Redesigning a minibinder against a Treponema parvum YhcH/YjgK/YiaL family protein

The target protein: MISTKIGLEYKYDFAARKFRLAFEFLKRKDLADLPECTIELEEGVKASIQHYDSINAEDGRFETHEKFFDIQYVIEGMEYCGVCDRSELGAVAVPYDEAKDITFYEEPKHYSNVFLNAGDYVILGPDDAHKPRVKVDGNVPVKKVVVKVPI

The starting binder, 75 residues long: GRLPPLTDEEVDEVVDYILAFQGPSSENAIYAAARIPGSAERLRERLIERYKDDPNDAYYRFALDTLRRRARRAR

This is the structural model for those sequences.
Amino acid sequence: MISTKIGLEYKYDFAARKFRLAFEFLKRKDLADLPECTIELEEGVKASIQHYDSINAEDGRFETHEKFFDIQYVIEGMEYCGVCDRSELGAVAVPYDEAKDITFYEEPKHYSNVFLNAGDYVILGPDDAHKPRVKVDGNVPVKKVVVKVPI
Amino acid sequence: GRLPPLTDEEVDEVVDYILAFQGPSSENAIYAAARIPGSAERLRERLIERYKDDPNDAYYRFALDTLRRRARRAR
């Protein structure tokens, strides 16, 4: 897992073209004006624009993905993304769905909260179990891009 | 005071909203629906009644899980 701000990604040398495509998309100046949608890029990279209110922590579930990295970038608002290694997960709450590439889990005993303000992002691989969308100080509107980068 | 309970028509409208989305957008609708006071169990029951696709779909099952957990907390 890497948590940082847009424009600092050069420190993490994601040299593969699929990651460069993702970061070039995230540098667009019009992200806040985009409607909710999914935009397909090259090499199977997909950018999902999402608008929601942040949630209470008890309403969410930890999840994992098997086929993609997530780059979760906050355009506006703020949220916590809970993160733990998948080995720390307990019981499965919703079994893996291959078509949706997702599994949901019951709450782990321990995890780190990654604070994401506007311009911040986190990169989550298949081993990074995560619970996004969680309120920081109160439930606020959030605009976020999730870029799915194939393994 | 408290908001009145959803009418049966309003319950159907909320379930329609949940069913209109796919992928990550399904989570938005599910969480929005779960925040409606006093209605989570009725919404869950109507969603079960009206859902006609793959019963193993992850977002369908997540919707049921979320509404069940919300209904339990409202007790």
């Amino acid at each position: 897992m890497i948590s940082t701000k847009i424009g600092l990604e050069y420190k993490y040398d994601f040299a593969a073209r699929k990651f460069r495509l993702a970061f070039e998309f995230l540098k667009r100046k019009d992200l806040a004006d985009l409607p909710e949608c999914t935009i397909e890029l090259e090499e199977g990279v997909k950018a999902s624009i999402q608008h929601y209110d942040s949630i209470n922590a008890e309403d969410g579930r930890f999840e994992t993905h098997e086929k993609f990295f997530d780059i979760q970038y906050v355009i506006e608002g703020m949220e916590y993304c809970g993160v733990c290694d998948r080995s720390e997960l307990g019981a499965v709450a919703v079994p893996y769905d291959e078509a949706k590439d997702i599994t949901f889990y019951e709450e782990p005993k321990h995890y780190s909260n990654v604070f994401l303000n506007a311009g911040d992002y986190v990169i989550l691989g298949p081993d990074d179990a995560h619970k996004p969308r969680v309120k920081v100080d109160g439930n606020v509107p959030v605009k976020k891009v999730v870029v799915k980068v194939p393994i | 005071g408290r908001l009145p309970p959803l009418t049966d028509e309003e319950v159907d409208e909320v379930v329609d909203y949940i069913l209109a989305f796919q992928g990550p957008s399904s989570e938005n609708a599910i969480y929005a629906a779960a925040r409606i006071p006093g209605s989570a169990e009725r919404l869950r029951e109507r969603l079960i009644e009206r859902y006609k696709d793959d019963p193993n779909d992850a977002y369908y099952r997540f919707a049921l899980d979320t509404l069940r957990r919300r209904a339990r907390r409202a007790r």

Binder helix 2 lies against target H51, I55 and R133. Helix 4 runs from target V94, D97, K100, I102 and F104 to the stretch formed by target E58, D59, G60 and R61. Below, target residues are labelled as such, and all others belong to the binder. Every structure and outcome here is computed, not measured in an experiment.

Q: Is complex formation favoured or disfavoured by P24Y with R69F?

A: Strongly disfavoured, the prediction says. R69 hydrogen-bonds to the backbone of target E58, D59 and G60, while P24 only grazes the target. The candidate has no reliable placement, perhaps because phenylalanine cannot donate those bonds. The starting binder remains the working design.

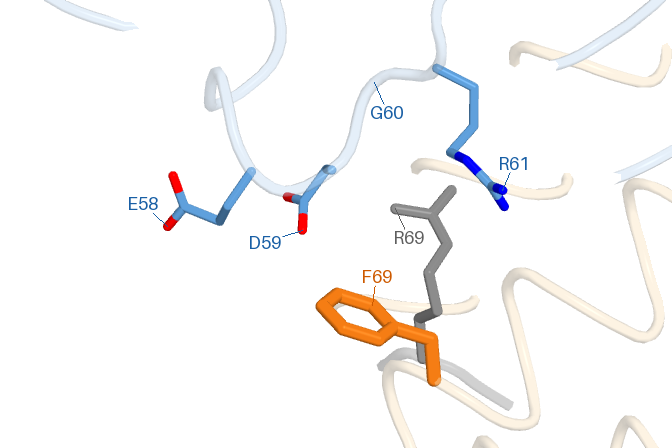
R69F beside target E58, D59, G60 and R61, with the old side chain gray, the new one orange and target residues blue. The close-ups each come from a single predicted structure, whose polar contacts are dashed; the text goes by what most predictions agree on, which may be fewer bonds.

Q: Does the candidate with D65S and R69K bind more tightly or more loosely than the working design?

A: Far more loosely, as modelled. Serine gives up the charge that pairs D65 with target R61. Lysine keeps the charge of R69 but lacks its broad hydrogen-bonding end. Either loss could matter, but no dependable complex emerges to inspect.

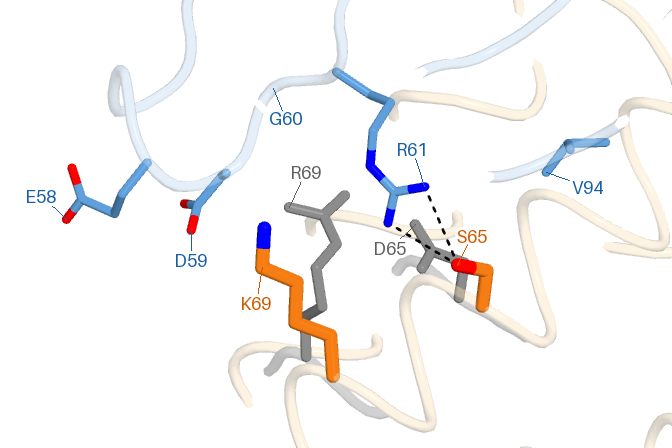
R69K and D65S near target E58, D59, G60 and R61.

Q: True or false: E27K with R61Q changes binding very little.

A: False; predicted binding improves, and this becomes the working design. E27 sits close to the like-charged target E63, whereas K27 forms a salt bridge with it and rests against target F104. That may outweigh losing the bridges from E27 to target R133 and from R35 to target D53. Binder Q61 keeps contact with target V94 but not P95, and may share the credit.

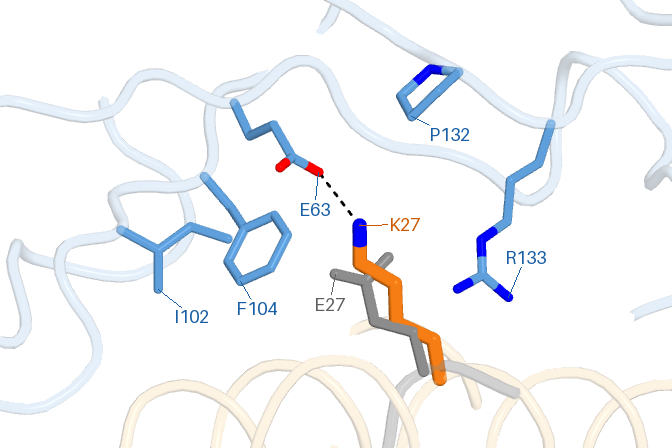
E27K among target E63, F104 and R133.

Q: Are R69Q and R73H tolerated without loss of affinity?

A: No, predicted affinity falls sharply. Both arginines hydrogen-bond to the target backbone, and R73 also pairs with target D59. The candidate finds no convincing fit, plausibly because shorter, largely neutral side chains serve this acidic patch poorly.

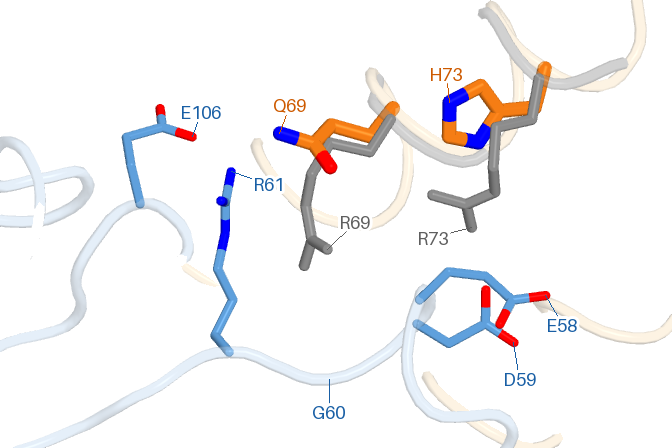
R69Q and R73H beside target E58, D59, G60 and R61.

Q: Do A58Q and R69I give better affinity than the working design has?

A: No, much poorer computed affinity. A58 nestles against target D97 and bonds to it through its own backbone. Glutamine might crowd that spot, and isoleucine cannot replace the hydrogen bonds of R69, but the new contacts are too uncertain to read.

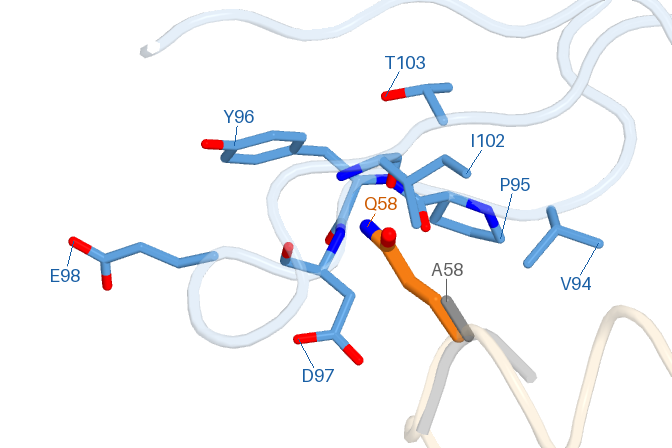
A58Q laid onto the earlier design's pose, near target V94, D97 and I102.

Q: Claim: R69H with R73K makes a better binder. Agree or disagree?

A: Disagree; it is predicted to bind far worse. H69 and K73 merely brush the target, without the arginines' bonds to its backbone. N28 also loses its bond to target E36. R70 picks up a salt bridge with target D59, which appears to be poor compensation.

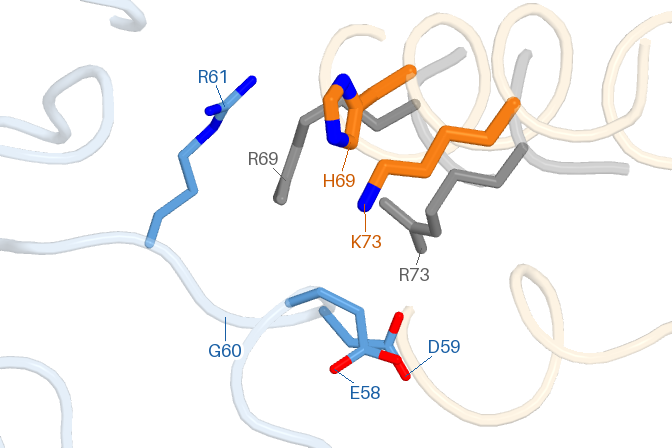
R69H and R73K with target E58, D59, G60 and R61.

Q: Do G23D and A58Y favour or disfavour complex formation?

A: They heavily disfavour it in the model. G23 has no lasting target contact, while A58 lies directly against target D97. A tyrosine ring may be too large there, though without a trustworthy pose that remains a guess.

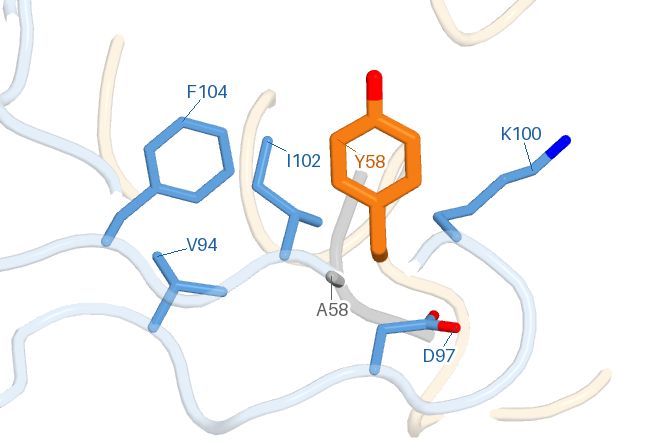
A58Y near target V94, D97, K100 and F104.

Q: With P24N and F62L, is binding tighter or looser?

A: Tighter, by prediction, and both changes join the working design. Where P24 only skims target Q50, the amide of N24 hydrogen-bonds to it. L62 sits against target R61 and F104 just as F62 does. The new bond is a likely contributor, but leucine may also fit better.

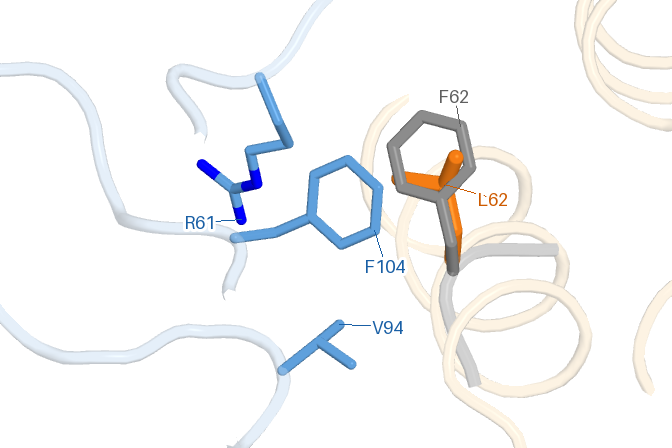
F62L beside target R61, V94 and F104.

Q: True or false: N56Y with R73K makes little difference to binding.

A: False; modelled binding deteriorates. Position 56 hardly reaches target D97 in either form. K73 forms a salt bridge with target E58, but lacks the arginine's backbone hydrogen bond and its bridge to target D59. Positive charge alone seems insufficient here.

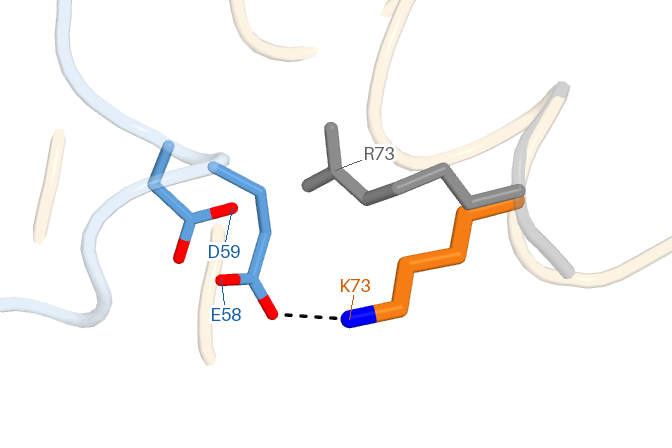
R73K with target E58 and D59.

Q: Can the binder take N56R and D65V without losing affinity?

A: No, a large loss is predicted. R56, like N56, stays at the fringe of target D97. V65 touches target R61 but cannot form the salt bridge of D65, which may be needed to offset the nearby positive charges of R68 and R69.

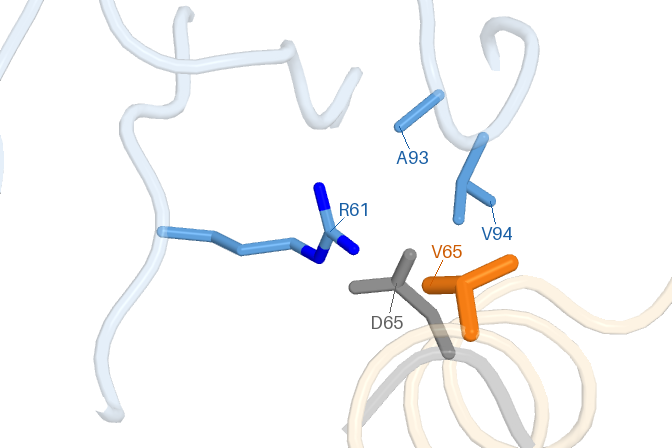
D65V near target R61, A93 and V94.

Q: Do L62F and T66A raise affinity?

A: No, computed affinity is far poorer. The restored F62 meets the same partners as leucine, target R61 and F104, and A66 loses only a faint contact with target D59. These small differences do not explain so large a drop.

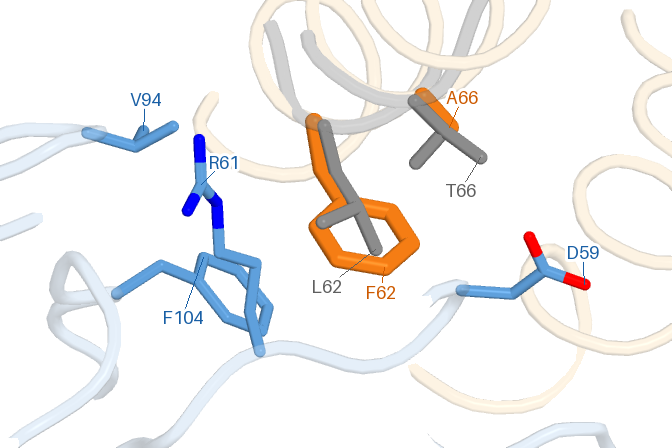
L62F and T66A with target D59, R61, V94 and F104.

Q: Claim: N24F with D57E improves on the working design. Agree or disagree?

A: Disagree; it is expected to bind worse. F24 loses the hydrogen bond to target Q50 and finds no stable partner. E57, like D57, pairs with target K100, so position 24 is the likelier cause, although Y59 also slips off target I102.

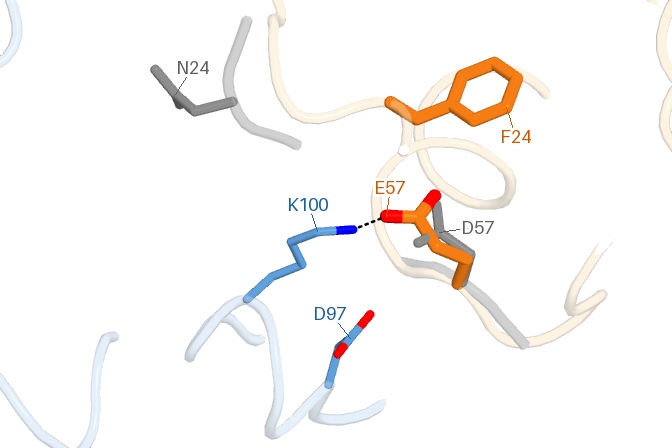
N24F and D57E with target D97 and K100, the old binder laid onto the new pose.

Q: Is complex formation helped or hindered by Y59M with R69Y?

A: Greatly hindered, according to the prediction. The changes remove both the ring lying on target K100, I102 and F104 and the arginine bonded to the backbone of target E58 to G60. No credible bound arrangement remains to show which matters more.

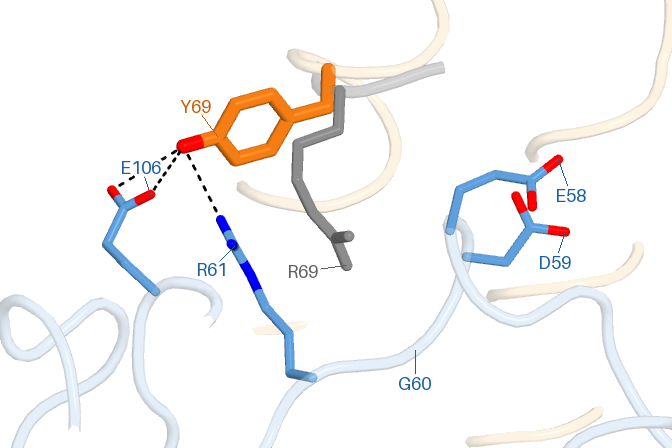
R69Y beside target E58, D59, G60 and R61.

Q: Do Y59L and L62M tighten or loosen binding?

A: They loosen it in the model. L59 keeps target K100 but misses target I102 and F104, while M62 keeps target F104 but misses target R61. N24 shifts its hydrogen bonding from target Q50 to target E36 and R133. Thinner packing probably accounts for the decline.

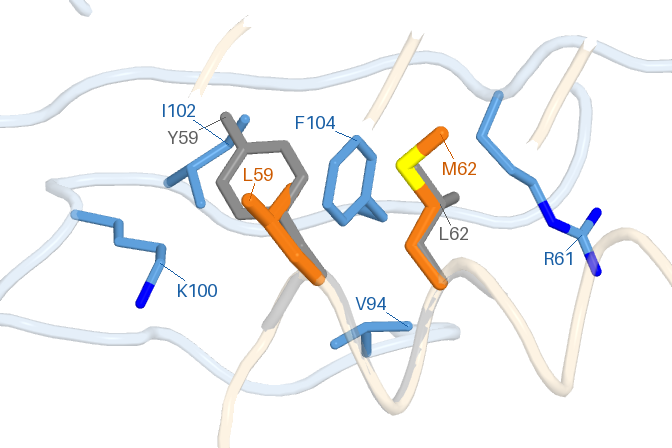
L62M and Y59L among target R61, K100, I102 and F104.

Q: True or false: Y31N with A58T leaves binding much as it is.

A: False; predicted binding deteriorates badly. Y31 spans target I55, D59, G60 and R133, whereas the smaller N31 reaches only target I55. T58 adds contact with target V94 and F104, but N24 loses its bond to target Q50. Losing the broad ring may dominate.

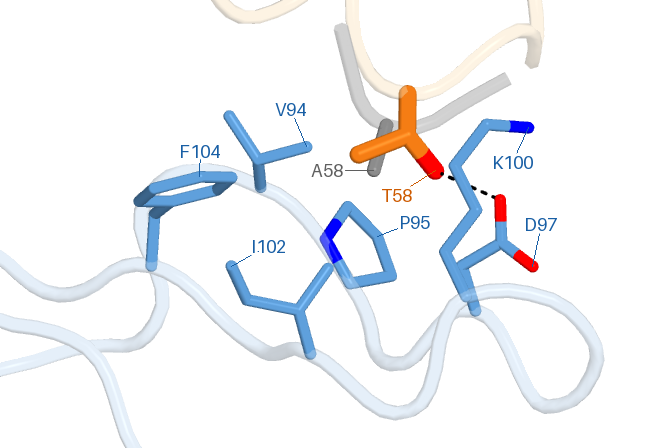
A58T near target V94, D97 and F104.

Q: Is affinity preserved with I30P and T66A?

A: No, the computed loss is large. Neither I30 nor P30 makes steady target contact, but proline could distort helix 2, and N28 does lose its bond to the backbone of target H51. T66A, which again removes a light touch on target D59, may also contribute.

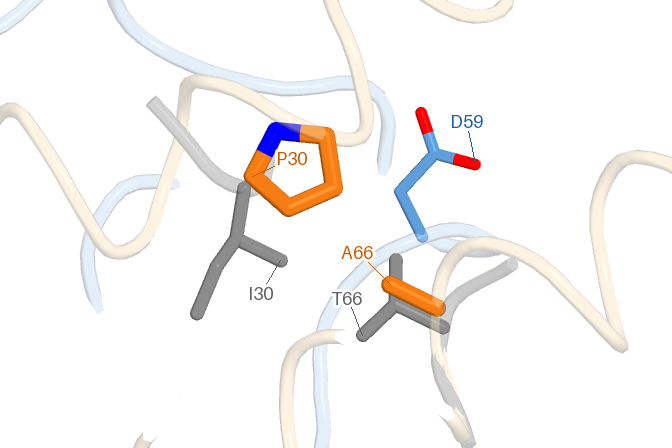
T66A and I30P with target D59.

Q: Does A58K with R73K give better affinity?

A: No, predicted affinity is much poorer. A long side chain replaces the alanine against target D97, and lysine replaces the arginine holding target E58 and D59. Crowding and lost bonds are both plausible, but the candidate cannot be placed reliably.

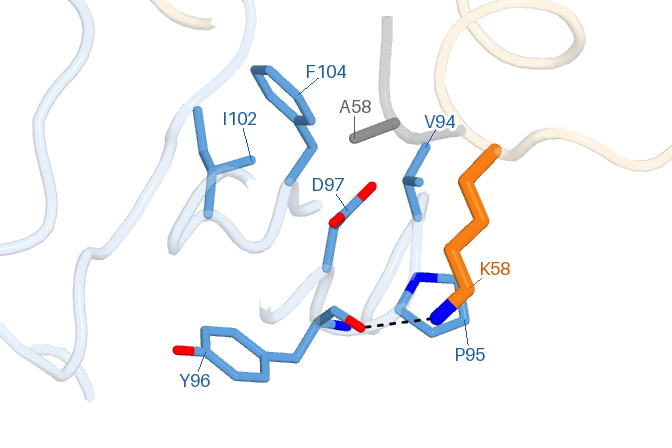
A58K among target V94, D97, I102 and F104.

The best design carries P24N, E27K, R61Q and F62L, and is predicted to bind far better than the start, with a confidently modelled interface: GRLPPLTDEEVDEVVDYILAFQGNSSKNAIYAAARIPGSAERLRERLIERYKDDPNDAYYQLALDTLRRRARRAR

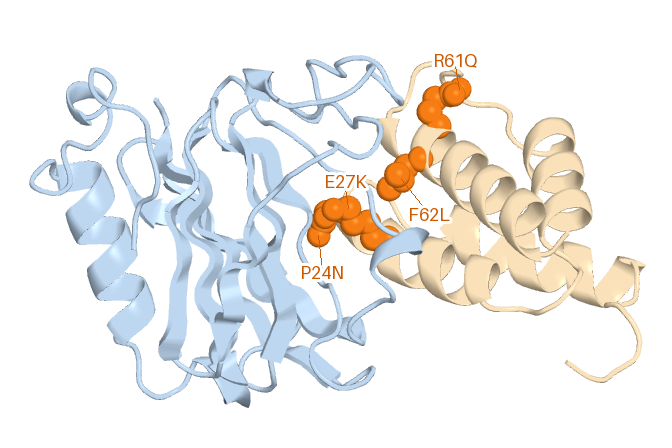
The final complex, with the target pale blue, the binder pale orange and side chains that differ from the start as orange spheres.

What does this target want? The changes come in pairs, so single-position lessons are inferences. Along helix 4, the predictions favour arginines at 69 and 73 for the backbone and acidic side chains around target E58 and D59, and aspartate at 65 for target R61. They also favour tyrosine at 59 and leucine at 62 over target F104, with a small alanine at 58 against target D97.

On helix 2, they favour hydrogen-bonding asparagines at 24 and 28, lysine at 27 facing target E63, and a broad aromatic ring at 31. They argue against replacing R69 or R73, even with lysine, and against enlarging A58, neutralising D65, shrinking Y31, Y59 or T66, or putting proline at 30.